Mutating a minibinder against a winged helix-turn-helix regulator

The target is a bacterial winged helix-turn-helix transcriptional regulator.

Target sequence: MDQLLQRFTALAHRNRLEIIRLLLQANYCVQALAHRLEISQGAVSQHLKILREAGLVRGEKRGYQTHYQVEREVVAEIAQALTAMIADSPDKCHGCCERHQSSPAE

Starting minibinder, 87 residues: SVRELFQDSPNADFLDFLDEYVKEKGNPEAIKVVNYYDNKFFFLNQFFEDLEDEGEGEDEEELEEMYKIMFQQLKEELLDKLDEILA

Backbone model:
């Protein structure tokens, strides 16, 4: 739960969501992200620090520039955690929706 | 003052908001100063990212504390200069 909270906190910012969206399309360095977002390189590096600390992105050195990419597995874990929360009521379904649960389906 | 507006901003938002603020004011000297310190913040972040990735003999708690001190020093310097320029 604390790790999940950290991950959501890292995503809860307009610029950080946009950084994730851009990095899912291609690997970018700080300069390229700053250009696309129209904010400074220092600001981008602050946002990337938060995303890195939450495990959502990683950097790779290419010369003396670092290129970033999304840790897709971590994003998938967040999605799975949310999905598990809403699916995590089998006893309630058995109690409320008897045969309507369709547990053999599927 | 600039300090009063931004002293308590979270570090991640500080540079975003400050850059917008000085650009909206249109003061070329303030914009130059922000750009100068923006470079310093960028290199500070890269320096500590490299130390973390390579494990340069500092534990993560000590590195984070050093980072916070250096970040705060740069923030204080920047805010002092902007208050002189824009006050």
């Amino acid at each position: 739960m604390d790790q999940l909270l950290q991950r959501f906190t890292a995503l809860a910012h307009r610029n950080r969501l946009e950084i994730i969206r851009l990095l899912l399309q291609a690997n970018y360095c700080v300069q390229a992200l700053a250009h696309r977002l129209e904010i400074s390189q220092g600001a981008v590096s602050q946002h990337l620090k938060i995303l890195r600390e939450a495990g959502l992105v990683r950097g790779e050195k290419r010369g003396y520039q670092t290129h970033y990419q999304v840790e897709r597995e971590v994003v998938a874990e967040i999605a799975q955690a949310l999905t598990a929360m809403i699916a995590d009521s089998p006893d309630k379904c058995h109690g409320c929706c008897e045969r309507h649960q369709s547990s053999p389906a599927e | 003052s600039v300090r009063e507006l931004f002293q308590d901003s979270p570090n991640a938002d500080f540079l975003d908001f400050l850059d917008e603020y000085v650009k909206e004011k249109g003061n070329p000297e303030a914009i130059k100063v922000v750009n100068y310190y923006d470079n310093k913040f960028f290199f500070l972040n890269q320096f500590f990212e490299d130390l973390e990735d390579e494990g340069e003999g500092e534990d993560e708690e000590e590195l984070e504390e050093m980072y916070k001190i250096m970040f705060q020093q740069l923030k204080e310097e920047l805010l002092d200069k902007l208050d002189e320029i824009l006050a």

All structures and binding outcomes here are computed predictions, not assay results.

The first variant changes the binder's F to L at position 41, F to L at position 42 and Q to K at position 46. The predicted verdict is destabilizing for binding. Binder F42 rests against target V30 and Q41, while L42 loses V30 and sits against Q41 and G42. Binder Q46 hydrogen bonds to target T66 and Y68, whereas K46 only grazes that area. Either loss could matter, and the starting design remains the parent sequence.

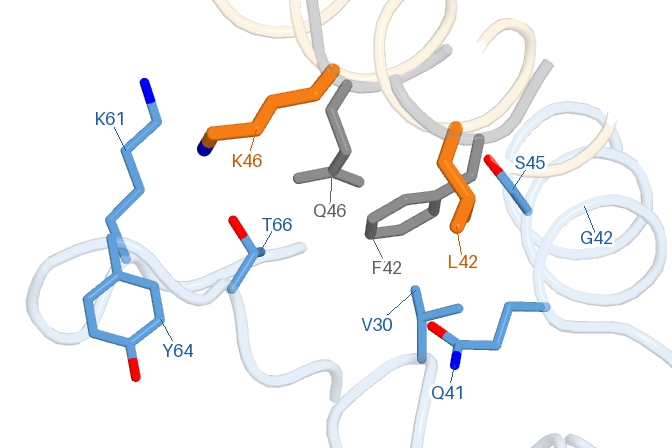
F to L at position 42 and Q to K at position 46 near target V30, Q41 and T66, with old side chains gray, new ones orange and target residues blue. Each close-up shows one of several predicted models, with close polar atoms joined by dashes; the text goes by what most predictions agree on, which may be fewer bonds.

Next come D to L at positions 13 and 16, F to N at position 42 and E to Y at position 52. The predicted binding outlook is strongly negative, and no reliable pose emerges. In the parent sequence, the aspartates hydrogen bond to target H13, N15 and H47, and E52 pairs with target R52. Leucine side chains cannot hydrogen bond and tyrosine lacks the charge, which may explain the drop.

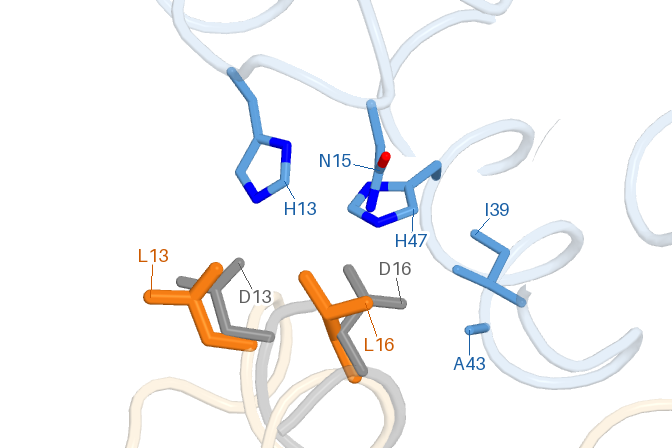
D to L at positions 13 and 16, overlaid on the parent's pose near target H13, N15 and H47.

Set F to Q at position 42, D to N at position 50, D to G at position 53 and E to A at position 64 against the parent sequence, and the parent has a large predicted advantage. The variant cannot be placed with confidence. It gives up the F42 ring and the charges that let binder D50 and E64 pair with target K61 and K49. Glycine may also loosen the binder's third helix.

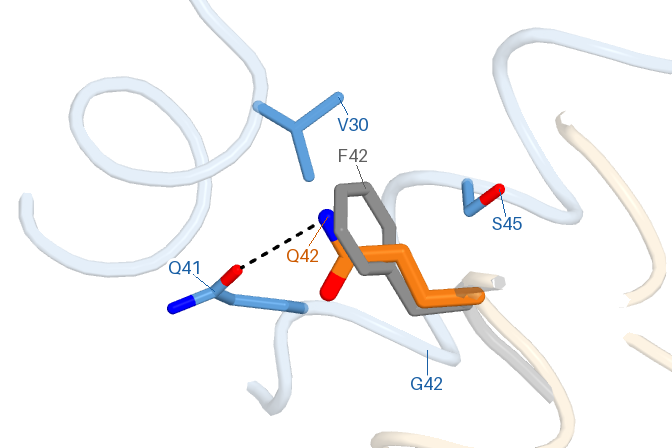
F to Q at position 42, with target V30 and Q41.

For A to L at position 12, F to D at position 42, Q to R at position 46 and E to D at position 49, the computed verdict is strongly destabilizing for binding. Binder E49 forms a salt bridge with target R52 and a hydrogen bond with Y68. The shorter D49 keeps R52 and gains target K49, but loses Y68 and approaches the like-charged target E53. Binder D42 also loses target V30. Reach may matter as well as charge at position 49.

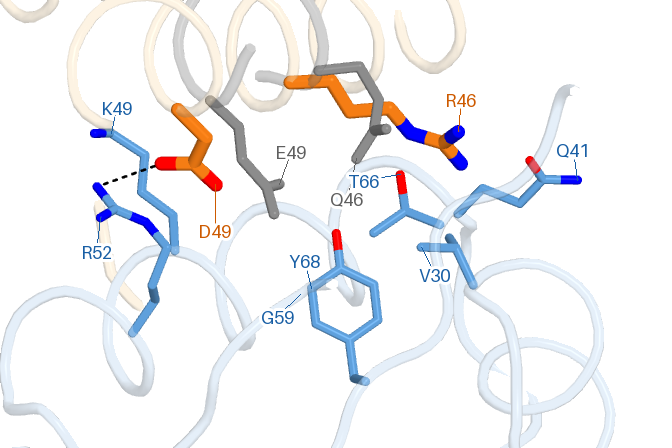
E to D at position 49 and Q to R at position 46, with target V30, K49, R52 and Y68.

With D to H at position 16, D to L at position 38, E to F at position 49 and Y to I at position 67, the modelled outlook is very poor. There is no dependable pose to inspect. The parent's D38 hydrogen bonds to target S40 and the backbone of Q41 and G42, at the start of a helix. Aspartate suits the exposed backbone NH groups typical of such a spot, and leucine offers them no partner.

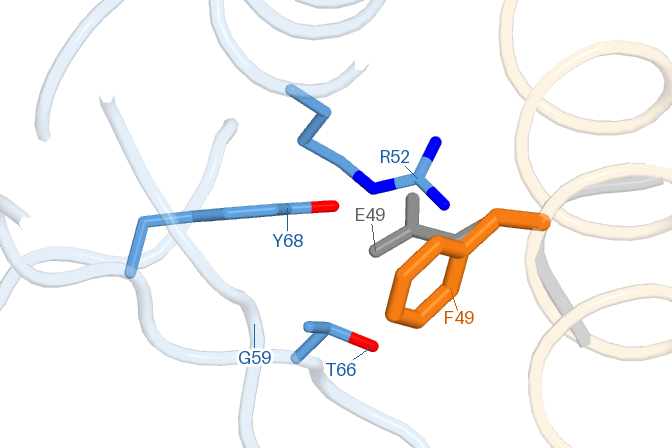
E to F at position 49, overlaid on the parent's pose near target R52 and Y68.

Combining F to L at position 41, E to A at position 49 and Y to M at position 67 leaves the parent sequence far ahead in predicted binding. The pose is uncertain. Alanine cannot reproduce the polar contacts of binder E49, and methionine lacks the hydroxyl of binder Y67, a hydrogen bond partner for target Q46.

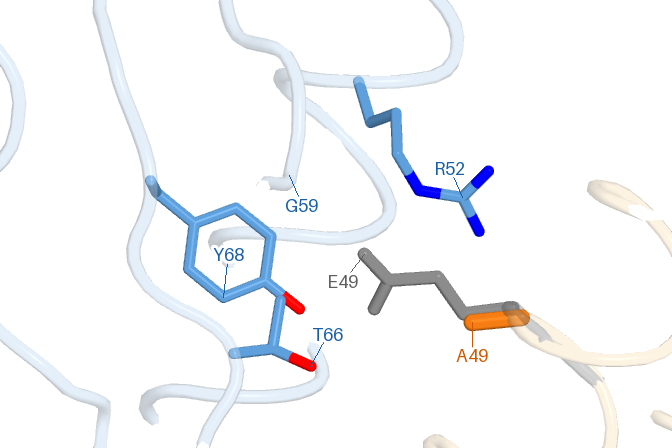
E to A at position 49, with target R52 and Y68.

Another variant carries F to Y at position 41, Q to E at position 46 and E to Y at position 52. It is predicted to destabilize binding severely, with no clear docking position. Binder F41 only brushes target S45, so losing the E52 salt bridge or placing a charge beside target T66 and Y68 seems a likelier cause.

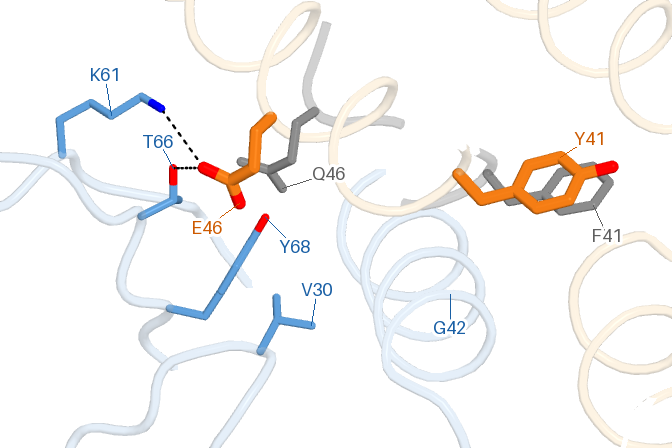
Q to E at position 46 and F to Y at position 41, with target G42, T66 and Y68.

For D to N at position 38, D to L at position 50 and E to D at position 64, the expected outlook is sharply negative. No trustworthy complex results. Two of these mutations look conservative, but one removes the charge beside target S40 and the other shortens the reach toward target K49. Binder L50 also cannot form a salt bridge with target K61.

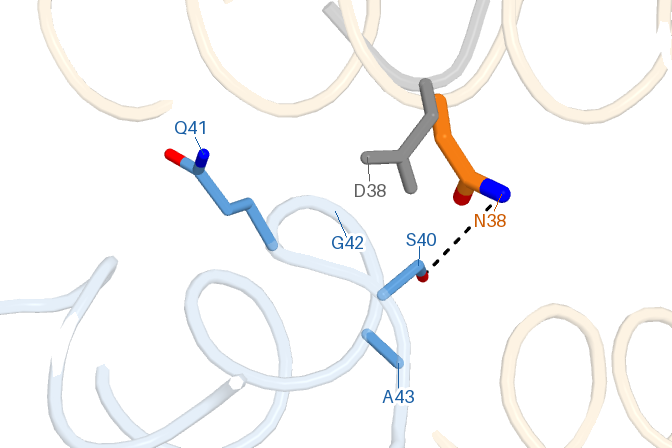
D to N at position 38, with target S40, Q41 and G42.

Against D to S at position 38, E to Y at position 64 and Y to S at position 67, the parent sequence holds a wide predicted lead. Binder S38 still hydrogen bonds to target S40 but misses the adjacent backbone. Binder Y64 and S67 make no lasting contact, where their predecessors engage target K49 and Q46. The damage appears to be spread across the interface.

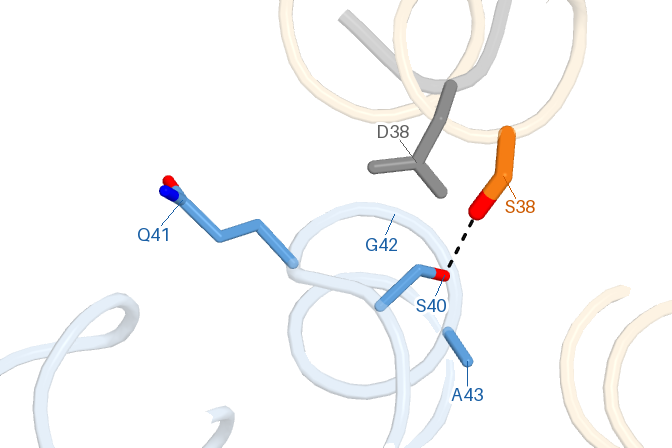
D to S at position 38, with target S40, Q41 and G42.

Now take D to E at position 19, N to K at position 35 and N to T at position 45. The predicted verdict is stabilizing for binding, and this becomes the parent sequence. Binder T45 still lies against target S45 and hydrogen bonds to target Q46, although its bond to S45 goes. Binder E19 only skims target S40, and K35 has no stable contact. Binder N11 and A12 settle against target Q46 and H47, which may help, but no single mutation can take the credit.

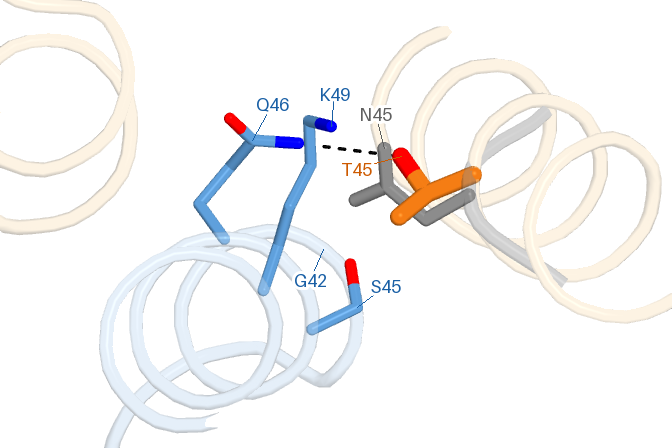
N to T at position 45, with target S45 and Q46.

With D to G at position 16, D to S at position 38, F to L at position 41 and F to T at position 71, the computed outlook is strongly negative. The placement is unresolved. Glycine removes a side chain that hydrogen bonds to target H13, N15 and H47, and threonine replaces a ring lying against target Q46. Both plausibly compound the loss of binder D38.

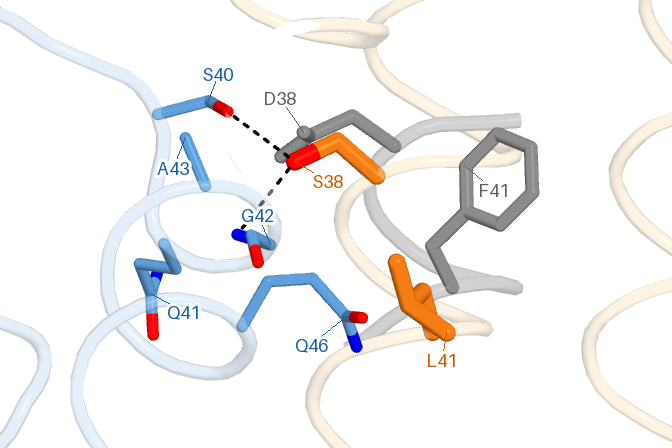
D to S at position 38 and F to L at position 41, with target S40, G42 and Q46.

Compare T to H at position 45, Q to F at position 46 and E to Y at position 52 with the parent sequence, and predicted binding heavily favors the parent. Rings replace side chains that make polar contacts with target Q46, T66 and R52. Crowding is possible, but there is no convincing pose to confirm it.

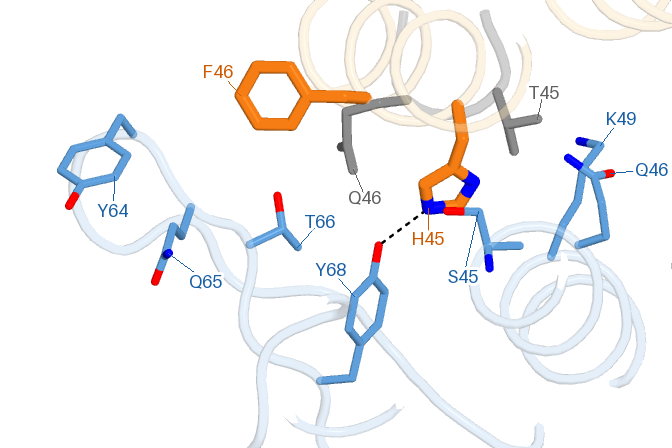
T to H at position 45 and Q to F at position 46, with target S45, Q46 and T66.

For S to L at position 9, P to E at position 10 and Q to M at position 46, the modelled verdict is stabilizing for binding, and all three carry forward. Binder E10 gains a salt bridge from its loop to target R16, while L9 has no persistent contact. Binder M46 trades the hydrogen bond to target T66 for packing against S45, and binder N11 gains a hydrogen bond to target Q46. These gains apparently outweigh binder D16 losing its bonds to target N15 and H47.

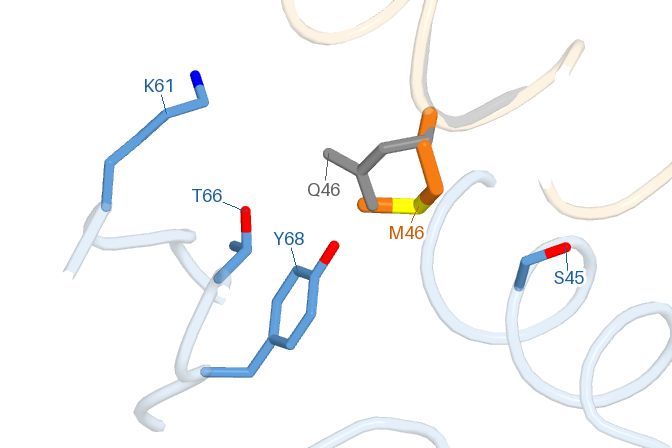
Q to M at position 46, with target S45, T66 and Y68.

Changing D to H at position 38, T to H at position 45 and E to N at position 49 gives a much worse predicted outlook. No credible pose is found. The binder loses its acids facing target S40 and R52, so it probably gives up separate anchors at once.

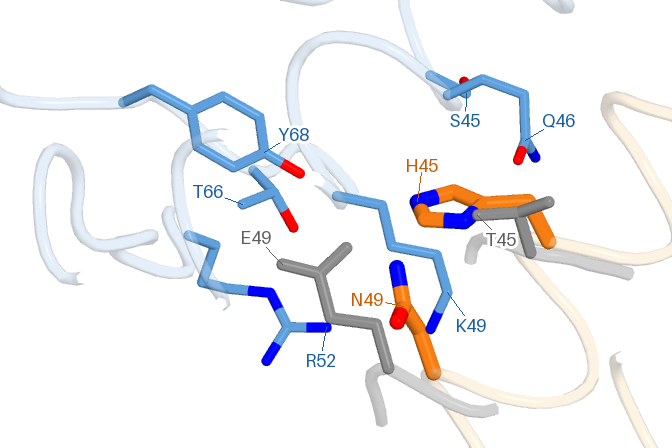
T to H at position 45 and E to N at position 49, with target S45, R52 and Y68.

Versus D to N at position 38, M to K at position 46 and E to G at position 58, the parent sequence has a large computed advantage. Binder N38 keeps target S40 but loses the G42 backbone, and binder E49 stops packing against target Y68. New links from binder K46 to the target's Y64 backbone and from binder E54 to target K61 do not seem to compensate.

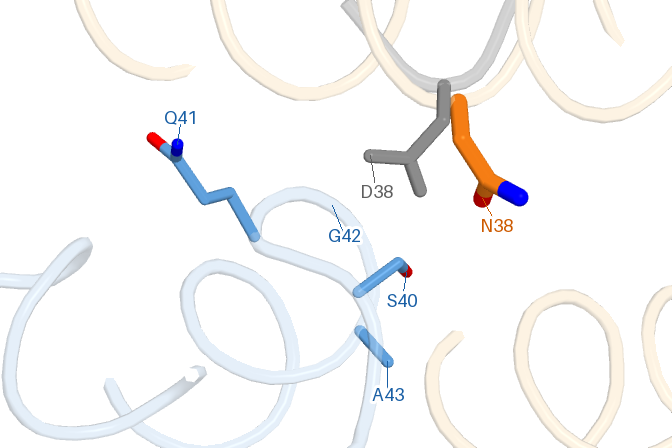
D to N at position 38, with target S40 and G42.

The variant with T to R at position 45, E to Q at position 49 and Y to W at position 67 is predicted to be strongly destabilizing for binding. Binder R45 puts a positive charge beside target K49. Binder Q49 still touches target R52, but without the salt bridge or the Y68 contacts, and binder W67 loses the hydrogen bond to target Q46. Poorer charge matching is a reasonable explanation.

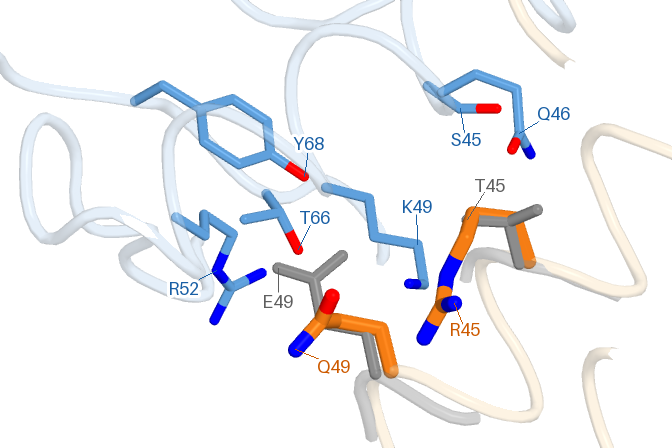
T to R at position 45 and E to Q at position 49, with target K49, R52 and Y68.

With D to E at position 16, D to K at position 53, Y to E at position 67 and A to Q at position 87, the predicted binding outlook is positive, making this the parent sequence. Binder E16 stays against target I39 and restores the hydrogen bond to N15, perhaps through its extra length. Binder K53 exchanges a salt bridge with target R52 for a hydrogen bond to the G59 backbone, while Q87 has no steady partner. The contacts only partly explain the gain, since binder E67 loses the bond to target Q46 and sits near target E53, and binder E64 loses its salt bridge.

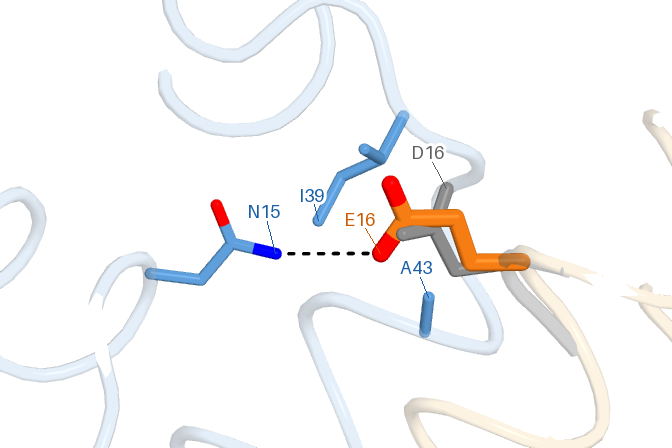
D to E at position 16, with target N15 and I39.

Set D to T at position 13, E to S at position 16 and F to S at position 41 against that parent sequence, and the predicted advantage goes to the parent by a wide margin. The variant has no well-defined pose. The replacements probably cannot maintain the parent's contacts with target H13, N15, I39 and Q46.

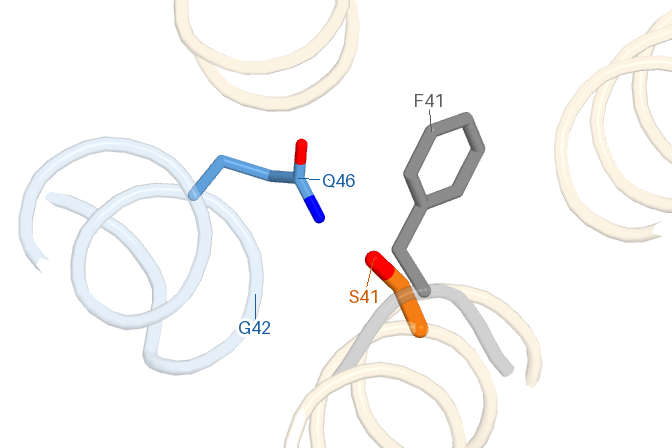
F to S at position 41, with target G42 and Q46.

The best design is therefore the parent sequence carrying L9, E10, E16, E19, K35, T45, M46, K53, E67 and Q87. Its predicted binding is far better than the starting design's, and its interface is modelled with confidence.

Final sequence: SVRELFQDLENADFLEFLEEYVKEKGNPEAIKVVKYYDNKFFFLTMFFEDLEKEGEGEDEEELEEMEKIMFQQLKEELLDKLDEILQ

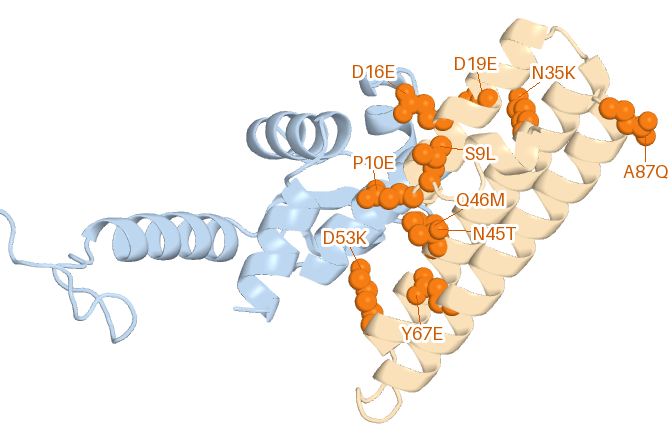
The final complex, with the target pale blue, the binder pale orange and side chains that differ from the start as orange spheres.

Every variant combines mutations, so preferences at individual positions are inferences. The predictions most consistently favor aspartate at binder position 38, for target S40 and the neighboring backbone, and glutamate at 49, for target R52 and Y68. Every variant that replaces either fares far worse, even with a similar side chain. They also favor phenylalanine at binder position 42, against target V30 and Q41, and at 41 and 71, around target Q46.

Around that core, the predictions favor acids at binder positions 10, 13, 16 and 50, facing target R16, H13, N15 and K61 respectively. A compact polar residue suits binder position 45, and flexible, uncharged methionine suits 46, while 67 gives no simple rule. They argue against histidine or arginine at 45, charged or aromatic residues at 46, polar replacements for F42, and stripping away the binder's acids at 16, 38 and 49.